# Substitutions in a minibinder against a sigma-70 factor

The target is a sigma-70 family RNA polymerase sigma factor from Eubacterium.

Target sequence: MKLLEKDDSVISLKAELAIIQEEIIYLTQLEEKWMRLSEKTPYTKVERKKQILKQLTLIREALGEQRRQEHLLEKSLKVILEAIPKLKNIQKKVFYMQRYTGKSLVQIAEELEYDYDYIRHVASKANQAMKHQIK

Starting binder sequence: DSEAVRKIKRKRDYYASFVRKKADLLKEAIADSGGPPEENARFAQRFEDAYQAFVGKLNKFLEDHKKAL

Here is the predicted structure of the unmutated complex.
């Protein structure tokens, strides 16, 4: 898995997703405020109504694009997370299973059909190796 | 900064600018509505506070991303 061998790929996808989700929240609030203004604007203020409809269209287009990007990122993350238990490098497999799937070492040992003491040793070594990479 | 960090910064800047422009136009439209000036001023301040909170959250996500790398 090329993406899993580049730690920044998963971290970057998660960060990008968090940013997009926050942008969707704020754009949704902005859309609601523009809609409220439209409801309060008299029908006879033609130019003001035109401006409001123009801005609502642009905001809705941005929301549609951001929701599409959110969906693609969520699918990409799902594929990566489902691939972690299939990795060949045991240290990376155990590290990412703990970090991204939330499983205990006992669960990981059971799932991978390894001895618990072996998996505990592997996890200890993986944590030490990743500590140096973080610096 | 890495290329991944630069990509996220560009996206942050783009959408922060987009939102700012739409927010400024909204404040102008509210001011032109002819409503009570004090109420319009309170709305503008609440909206500015919300915008700054939004930008702060985006900056926090970027910094958390940089630390995770």
């Amino acid at each position: 898995m090329k993406l899993l061998e580049k730690d920044d790929s998963v971290i970057s996808l998660k960060a990008e997703l968090a940013i997009i989700q926050e942008e969707i929240i704020y754009l949704t609030q902005l859309e609601e405020k523009w809609m409220r203004l439209s409801e309060k604007t008299p029908y006879t203020k033609v130019e003001r109504k035109k401006q409001i409809l123009k801005q609502l269209t642009l905001i809705r287009e941005a929301l549609g694009e951001q929701r599409r990007q959110e969906h693609l990122l969520e699918k990409s993350l799902k594929v990566i997370l489902e691939a972690i238990p299939k990795l060949k490098n045991i240290q990376k497999k155990v590290f990412y299973m703990q970090r991204y799937t939330g499983k205990s070492l006992v669960q990981i040992a059971e799932e991978l059909e390894y001895d618990y003491d072996y998996i505990r040793h592997v996890a200890s070594k993986a944590n030490q190796a990743m500590k140096h990479q973080i610096k | 900064d890495s290329e991944a960090v630069r990509k996220i910064k560009r996206k942050r800047d783009y959408y922060a600018s987009f939102v700012r422009k739409k927010a400024d136009l909204l404040k102008e439209a509210i001011a032109d509505s002819g409503g009570p000036p004090e109420e319009n001023a309170r709305f503008a301040q609440r909206f500015e506070d919300a915008y700054q909170a939004f930008v702060g959250k985006l900056n926090k996500f970027l910094e958390d991303h940089k630390k995770a790398l």

Nothing here was measured: all structures and effects on binding are computed predictions.

## 1. K11N

In the starting design, which serves as the template, K11 on the binder's first helix forms a salt bridge with target E16. Asparagine is predicted to be damaging, and the variant cannot be placed reliably on the target. A short, neutral amide probably lacks the reach or charge this site favors.

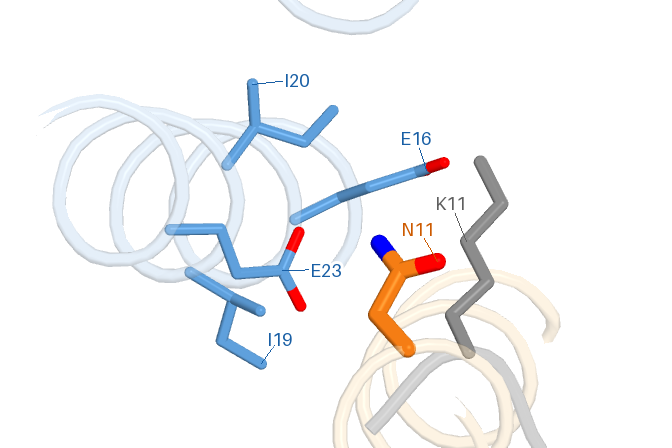
K11N laid onto the template's pose, with the old side chain in gray, the new in orange, and target E16, I19, I20 and E23 in blue. Throughout, dashed lines are the polar contacts of just the one model drawn; the description keeps to bonds found in a majority of the models.

## 2. I8V/A50F

Binder I8 grazes target S12, A15, E16 and I19, while A50, on the second helix, just reaches target Y26. The prediction for the pair is harmful, with no dependable binding mode. Valine may withdraw useful surface, or phenylalanine may crowd Y26; the effects cannot be separated.

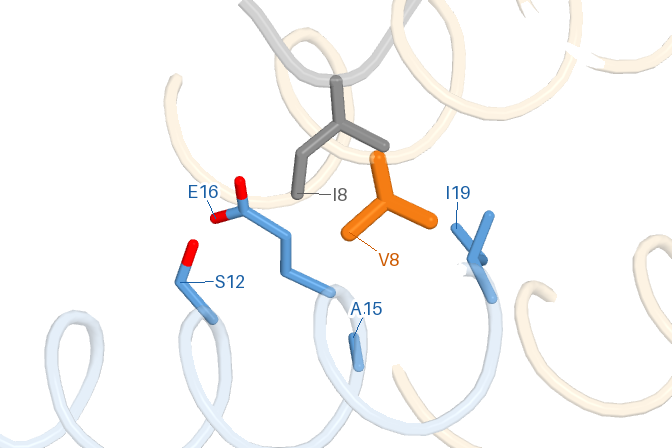
I8V beside target S12, A15, E16 and I19.

## 3. L25S/A68W

Binder L25 rests against target W34 and Q55, and A68, near the C-terminus, against target I11. Together the substitutions are predicted to be damaging, and the complex becomes uncertain. Serine gives up a hydrophobic partner for W34, and tryptophan may be too bulky beside I11; either could be responsible.

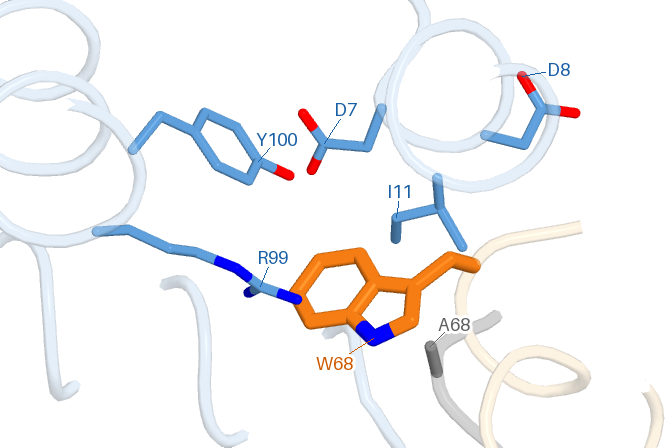
A68W laid onto the template's pose, near target D7, D8, I11, R99 and Y100.

## 4. F18L

On the first helix, binder F18 covers a nonpolar patch formed by target L27, L58 and A62. Leucine is predicted to be harmful here. No trustworthy pose emerges, but the smaller side chain plausibly cannot span the patch as the ring does.

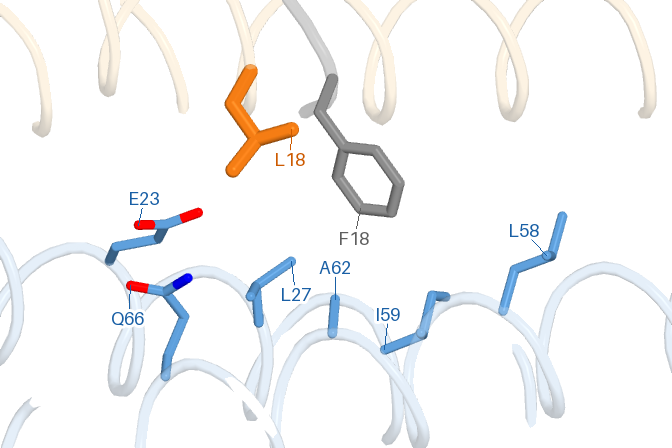
F18L with target residues including L27, L58 and A62.

## 5. H65Y

Binder H65, late in the second helix, touches target I11, S12 and A15 and hydrogen-bonds to S12. The model rates tyrosine as tolerated, and the template keeps histidine. The new ring has the same neighbors but no hydrogen bond, suggesting that covering this surface matters more than the bond.

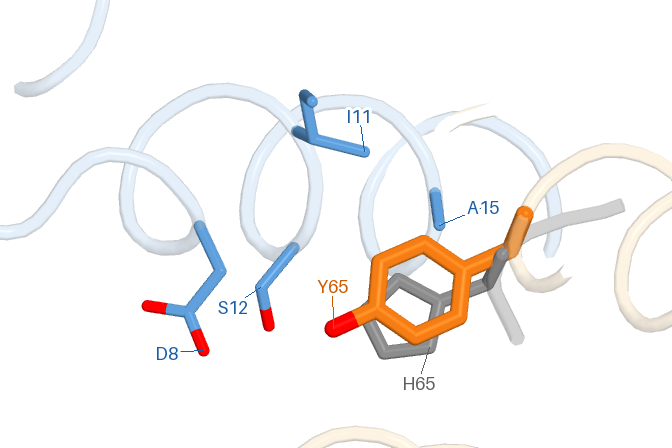
H65Y next to target D8, I11, S12 and A15.

## 6. L26V/A68L

Binder L26 nestles among target K33, W34 and L37, while A68 meets target I11. This combination is predicted to be damaging and yields no convincing complex. Valine is shorter than leucine and less suited to a helix, which could loosen the contact around W34, although its effect is not isolated.

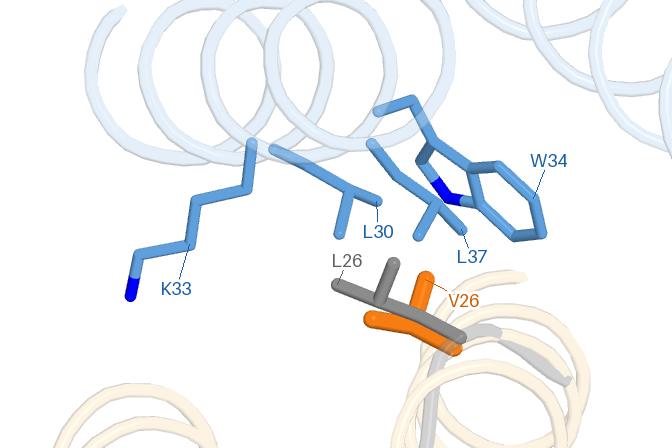
L26V laid onto the template's pose, among target L30, K33, W34 and L37.

## 7. L69A

The binder's terminal residue, L69, lies against target D8 in a loop. Trimming it to alanine is harmful in the prediction, leaving the binder's placement unresolved. Leucine may secure this end of the interface in a way that a methyl group cannot.

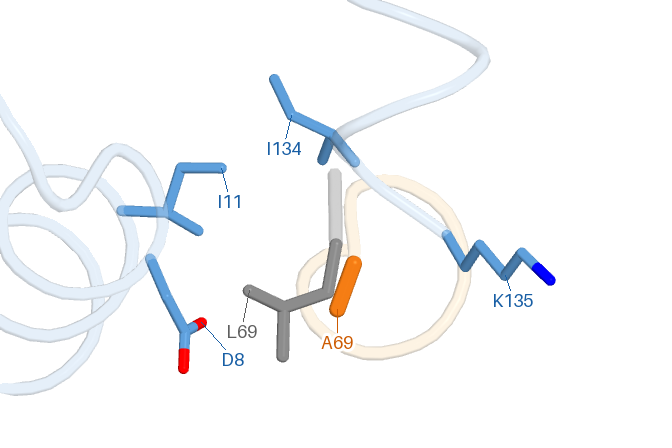
L69A with target D8, I11, I134 and K135.

## 8. Y15L/R46E

Binder Y15, on the first helix, contacts target E23 and hydrogen-bonds to target Q66; R46, on the second, has no consistent partner. The pair is predicted to be advantageous and becomes the template.

L15 keeps the E23 contact but loses Q66, and E46 makes no lasting contact in this model. Elsewhere, binder I8 gains target E16 and binder A29 gains target W34, while binder K7 loses its salt bridge and F18 part of its patch. The helices may settle more favorably, but neither substitution can be credited alone.

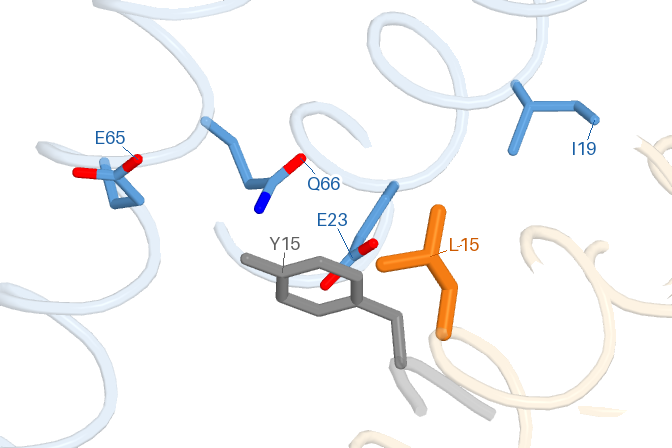
Y15L near target I19, E23, E65 and Q66.

## 9. F61I

Binder F61, on the second helix, sits against target A18, I19 and E22. Isoleucine is predicted to be helpful and is carried forward. It retains A18 and I19 and exchanges E22 for target A15. A compact aliphatic group probably fits this nonpolar stretch better than a ring extending toward a glutamate.

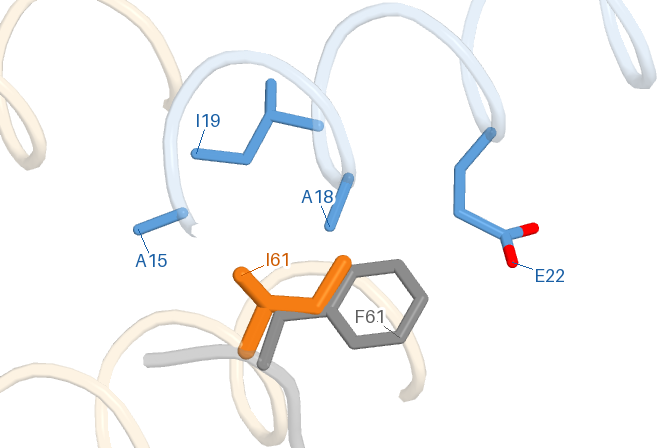
F61I facing target A15, A18, I19 and E22.

## 10. I8Y/K11Y

In the current template, binder I8 touches target A15 and E16, while K11 lies along target I20 and pairs with E16. Two tyrosines here are predicted to be damaging. Y8 hydrogen-bonds to the backbone of target S12 and Y11 meets target I19, but the salt bridge disappears, and binder F18, K22 and L25 each lose some packing. The bulky rings may displace the first helix.

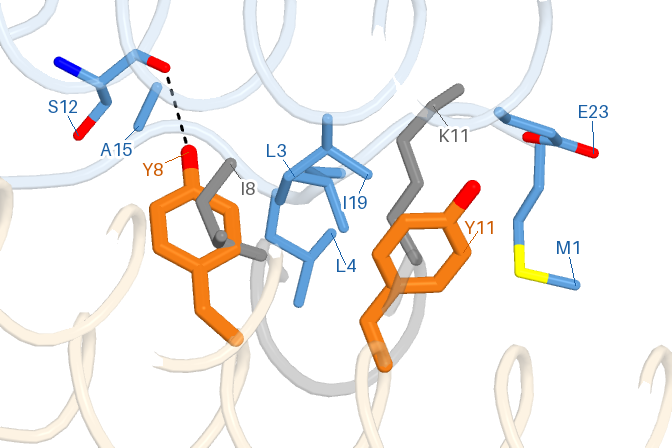
I8Y/K11Y with target residues including S12, A15, I19 and E23.

## 11. K57R

Binder K57 reaches from the second helix to form a salt bridge with target E22. Arginine is predicted to be harmless, and the template stays as it is. The bridge and packing both persist, so either long, positive side chain seems to serve.

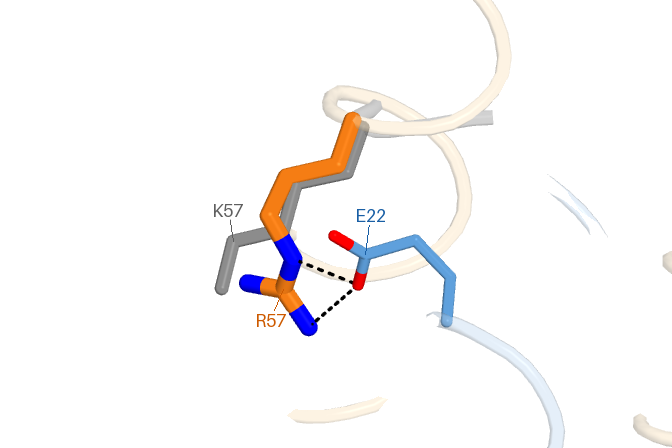
K57R opposite target E22.

## 12. F47Y/A68L

Binder F47 leans on target L30 and K33; A68 touches target I11 and makes a backbone hydrogen bond to target R99. The variant is predicted to be tolerated, without replacing the template. Y47 only brushes target Y26, whereas L68 preserves alanine's contacts. Leucine apparently fits at 68, which points toward L26V as the problem in variant 6, though the template differed.

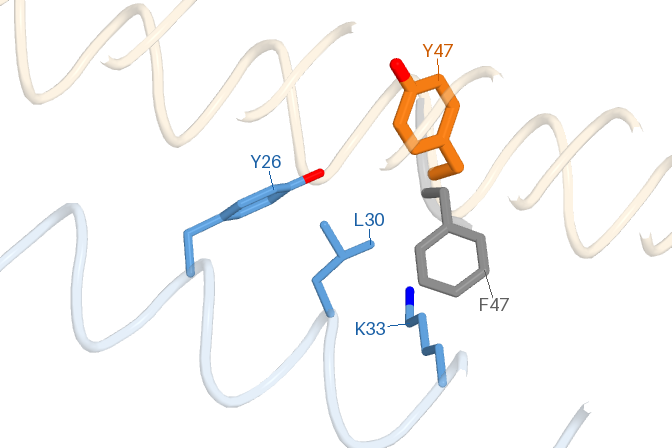
F47Y near target Y26, L30 and K33.

## 13. L58R

Binder L58, on the second helix, contacts target I19. The predicted effect of arginine is neutral, so leucine stays. R58 still lies against I19, presumably because the hydrocarbon portion of its side chain can stand in for leucine.

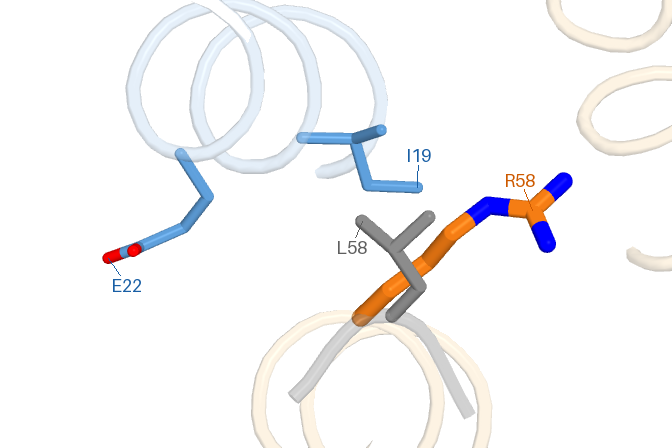
L58R beside target I19 and E22.

## 14. L69Y

Binder L69 now touches both D8 and I11 of the target. Tyrosine is predicted to be harmful. It keeps D8 but loses the hydrophobic contact with I11. Since alanine also fares poorly, this position seems to favor leucine's intermediate size and aliphatic shape.

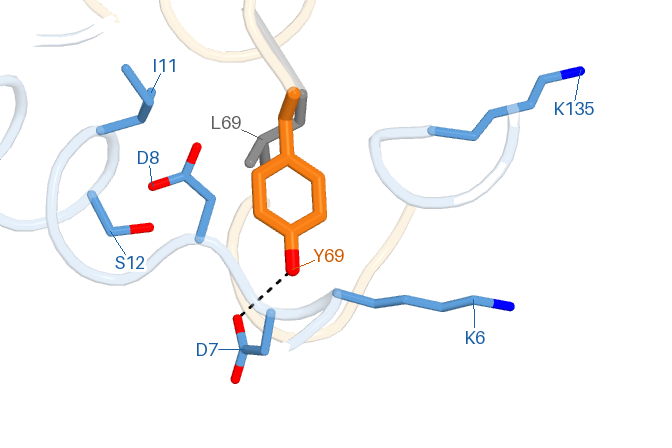
L69Y with target residues including D8, I11 and S12.

## 15. F47Y

Binder F47, which rests on target L30 and K33, is here changed alone. The substitution is predicted to be harmless and is not retained. Y47 keeps both neighbors and hydrogen-bonds to target Y26, while binder F43 loses target K33 and R36. These changes may cancel out, and the hydrogen bond's absence in variant 12 suggests it is not robust.

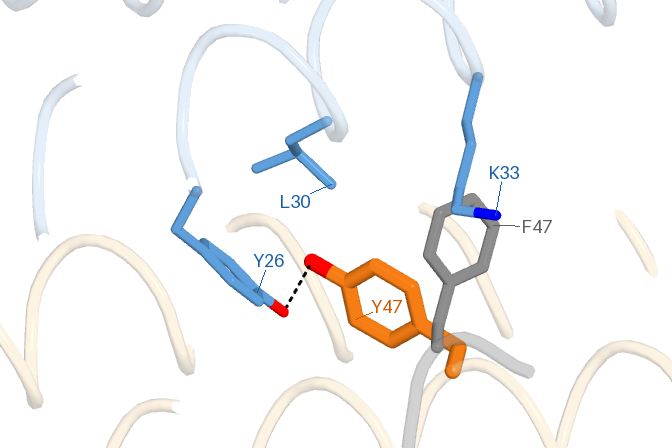
F47Y with target Y26, L30 and K33.

## 16. K22Q/K67A

Binder K22 lies across target L30 and L58 and hydrogen-bonds to target Q55; K67 has no stable target contact. Removing both charges is predicted to be tolerated, and the template is unchanged. Q22 keeps L30 and the hydrogen bond, while A67 stays out of contact, so neither charge appears essential.

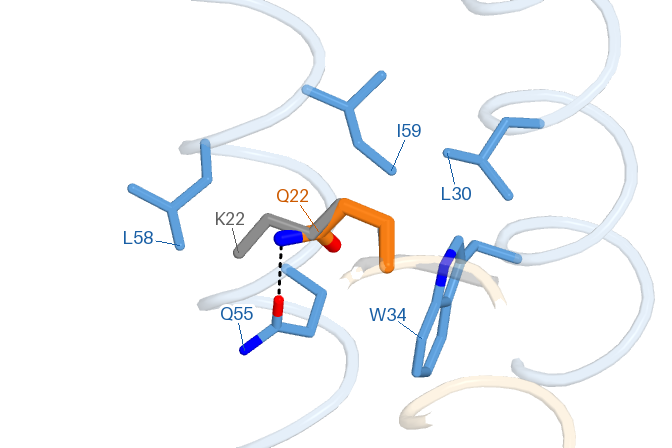
K22Q among target L30, W34, Q55, L58 and I59.

## 17. F47V

Valine replaces the ring of binder F47, which contacts target L30 and K33. This is predicted to be advantageous, and the variant becomes the template. V47 touches only K33, which binder L26 now also reaches, while binder I8, K11 and F18 lose some packing. A smaller residue may let the helices seat better, but the contacts do not explain the gain: L26 also reaches K33 in variants that bring no benefit.

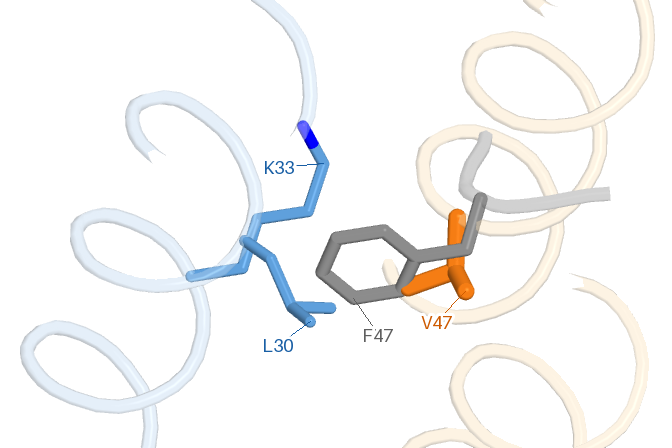
F47V next to target L30 and K33.

## 18. R12V/K22E

Binder R12 has no regular partner, and K22 now only skims target L30, Q55 and L58. The model finds the pair harmless, and it is not carried forward. V12 lightly meets target I19, and E22 just reaches L30. Both positions seem peripheral enough in this template to absorb a change of charge.

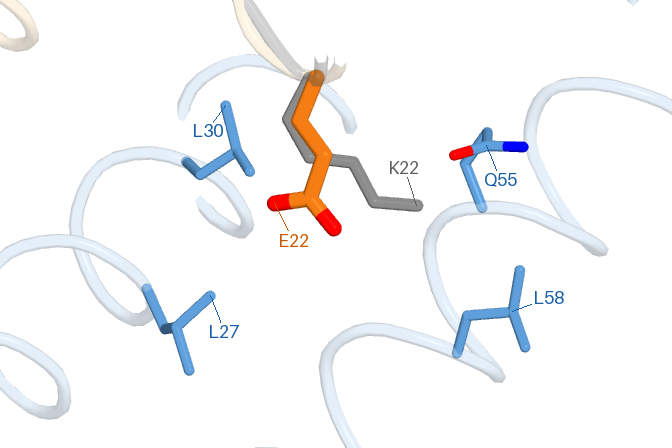
K22E near target L27, L30, Q55 and L58.

## What this target favors

The best design is variant 17, carrying Y15L/R46E/F47V/F61I. It is predicted to be a far better binder than the start, and its interface is modelled with confidence.

Final sequence: DSEAVRKIKRKRDYLASFVRKKADLLKEAIADSGGPPEENARFAQEVEDAYQAFVGKLNKILEDHKKAL

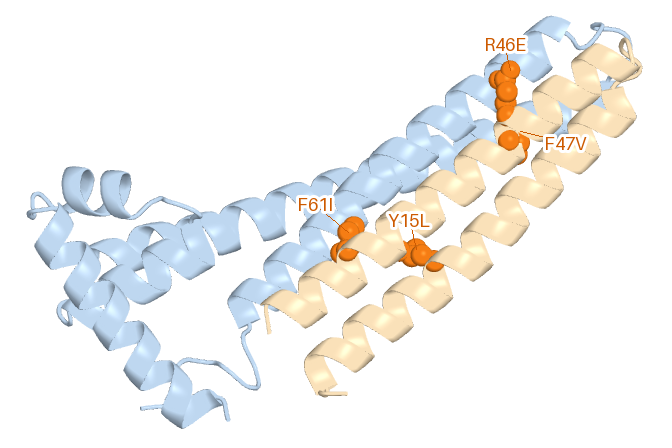
The final complex, with the target in pale blue, the binder in pale orange and side chains that differ from the start as orange spheres.

The predictions favor two helices presenting a long, largely hydrophobic face. At one end, binder I8, L58, I61, H65, A68 and L69 cover target I11, A15, A18 and I19. Isoleucine is preferred to phenylalanine at binder position 61, and leucine to alanine or tyrosine at 69, while 65 accepts histidine or tyrosine.

In the middle, binder V19 and F54, neither of them varied, meet target Y26, and lysine or arginine at binder position 57 suits target E22. At the other end, binder L25, L26 and A29 surround target W34, and valine at 47 is favored over an aromatic ring beside target K33. Binder D32 and E46 form salt bridges with target R48 and R36, although E46 is tested only together with L15.

The predictions also favor keeping binder K11 and F18, even though the lysine's salt bridge and the ring's packing are not steady features of the final model. They argue against shrinking binder L25 or L26 and against placing tyrosines at 8 and 11, with the caveat that this evidence comes from paired substitutions. Overall, they reward well-fitted, medium-sized aliphatic side chains more than added bulk or extra hydrogen bonds.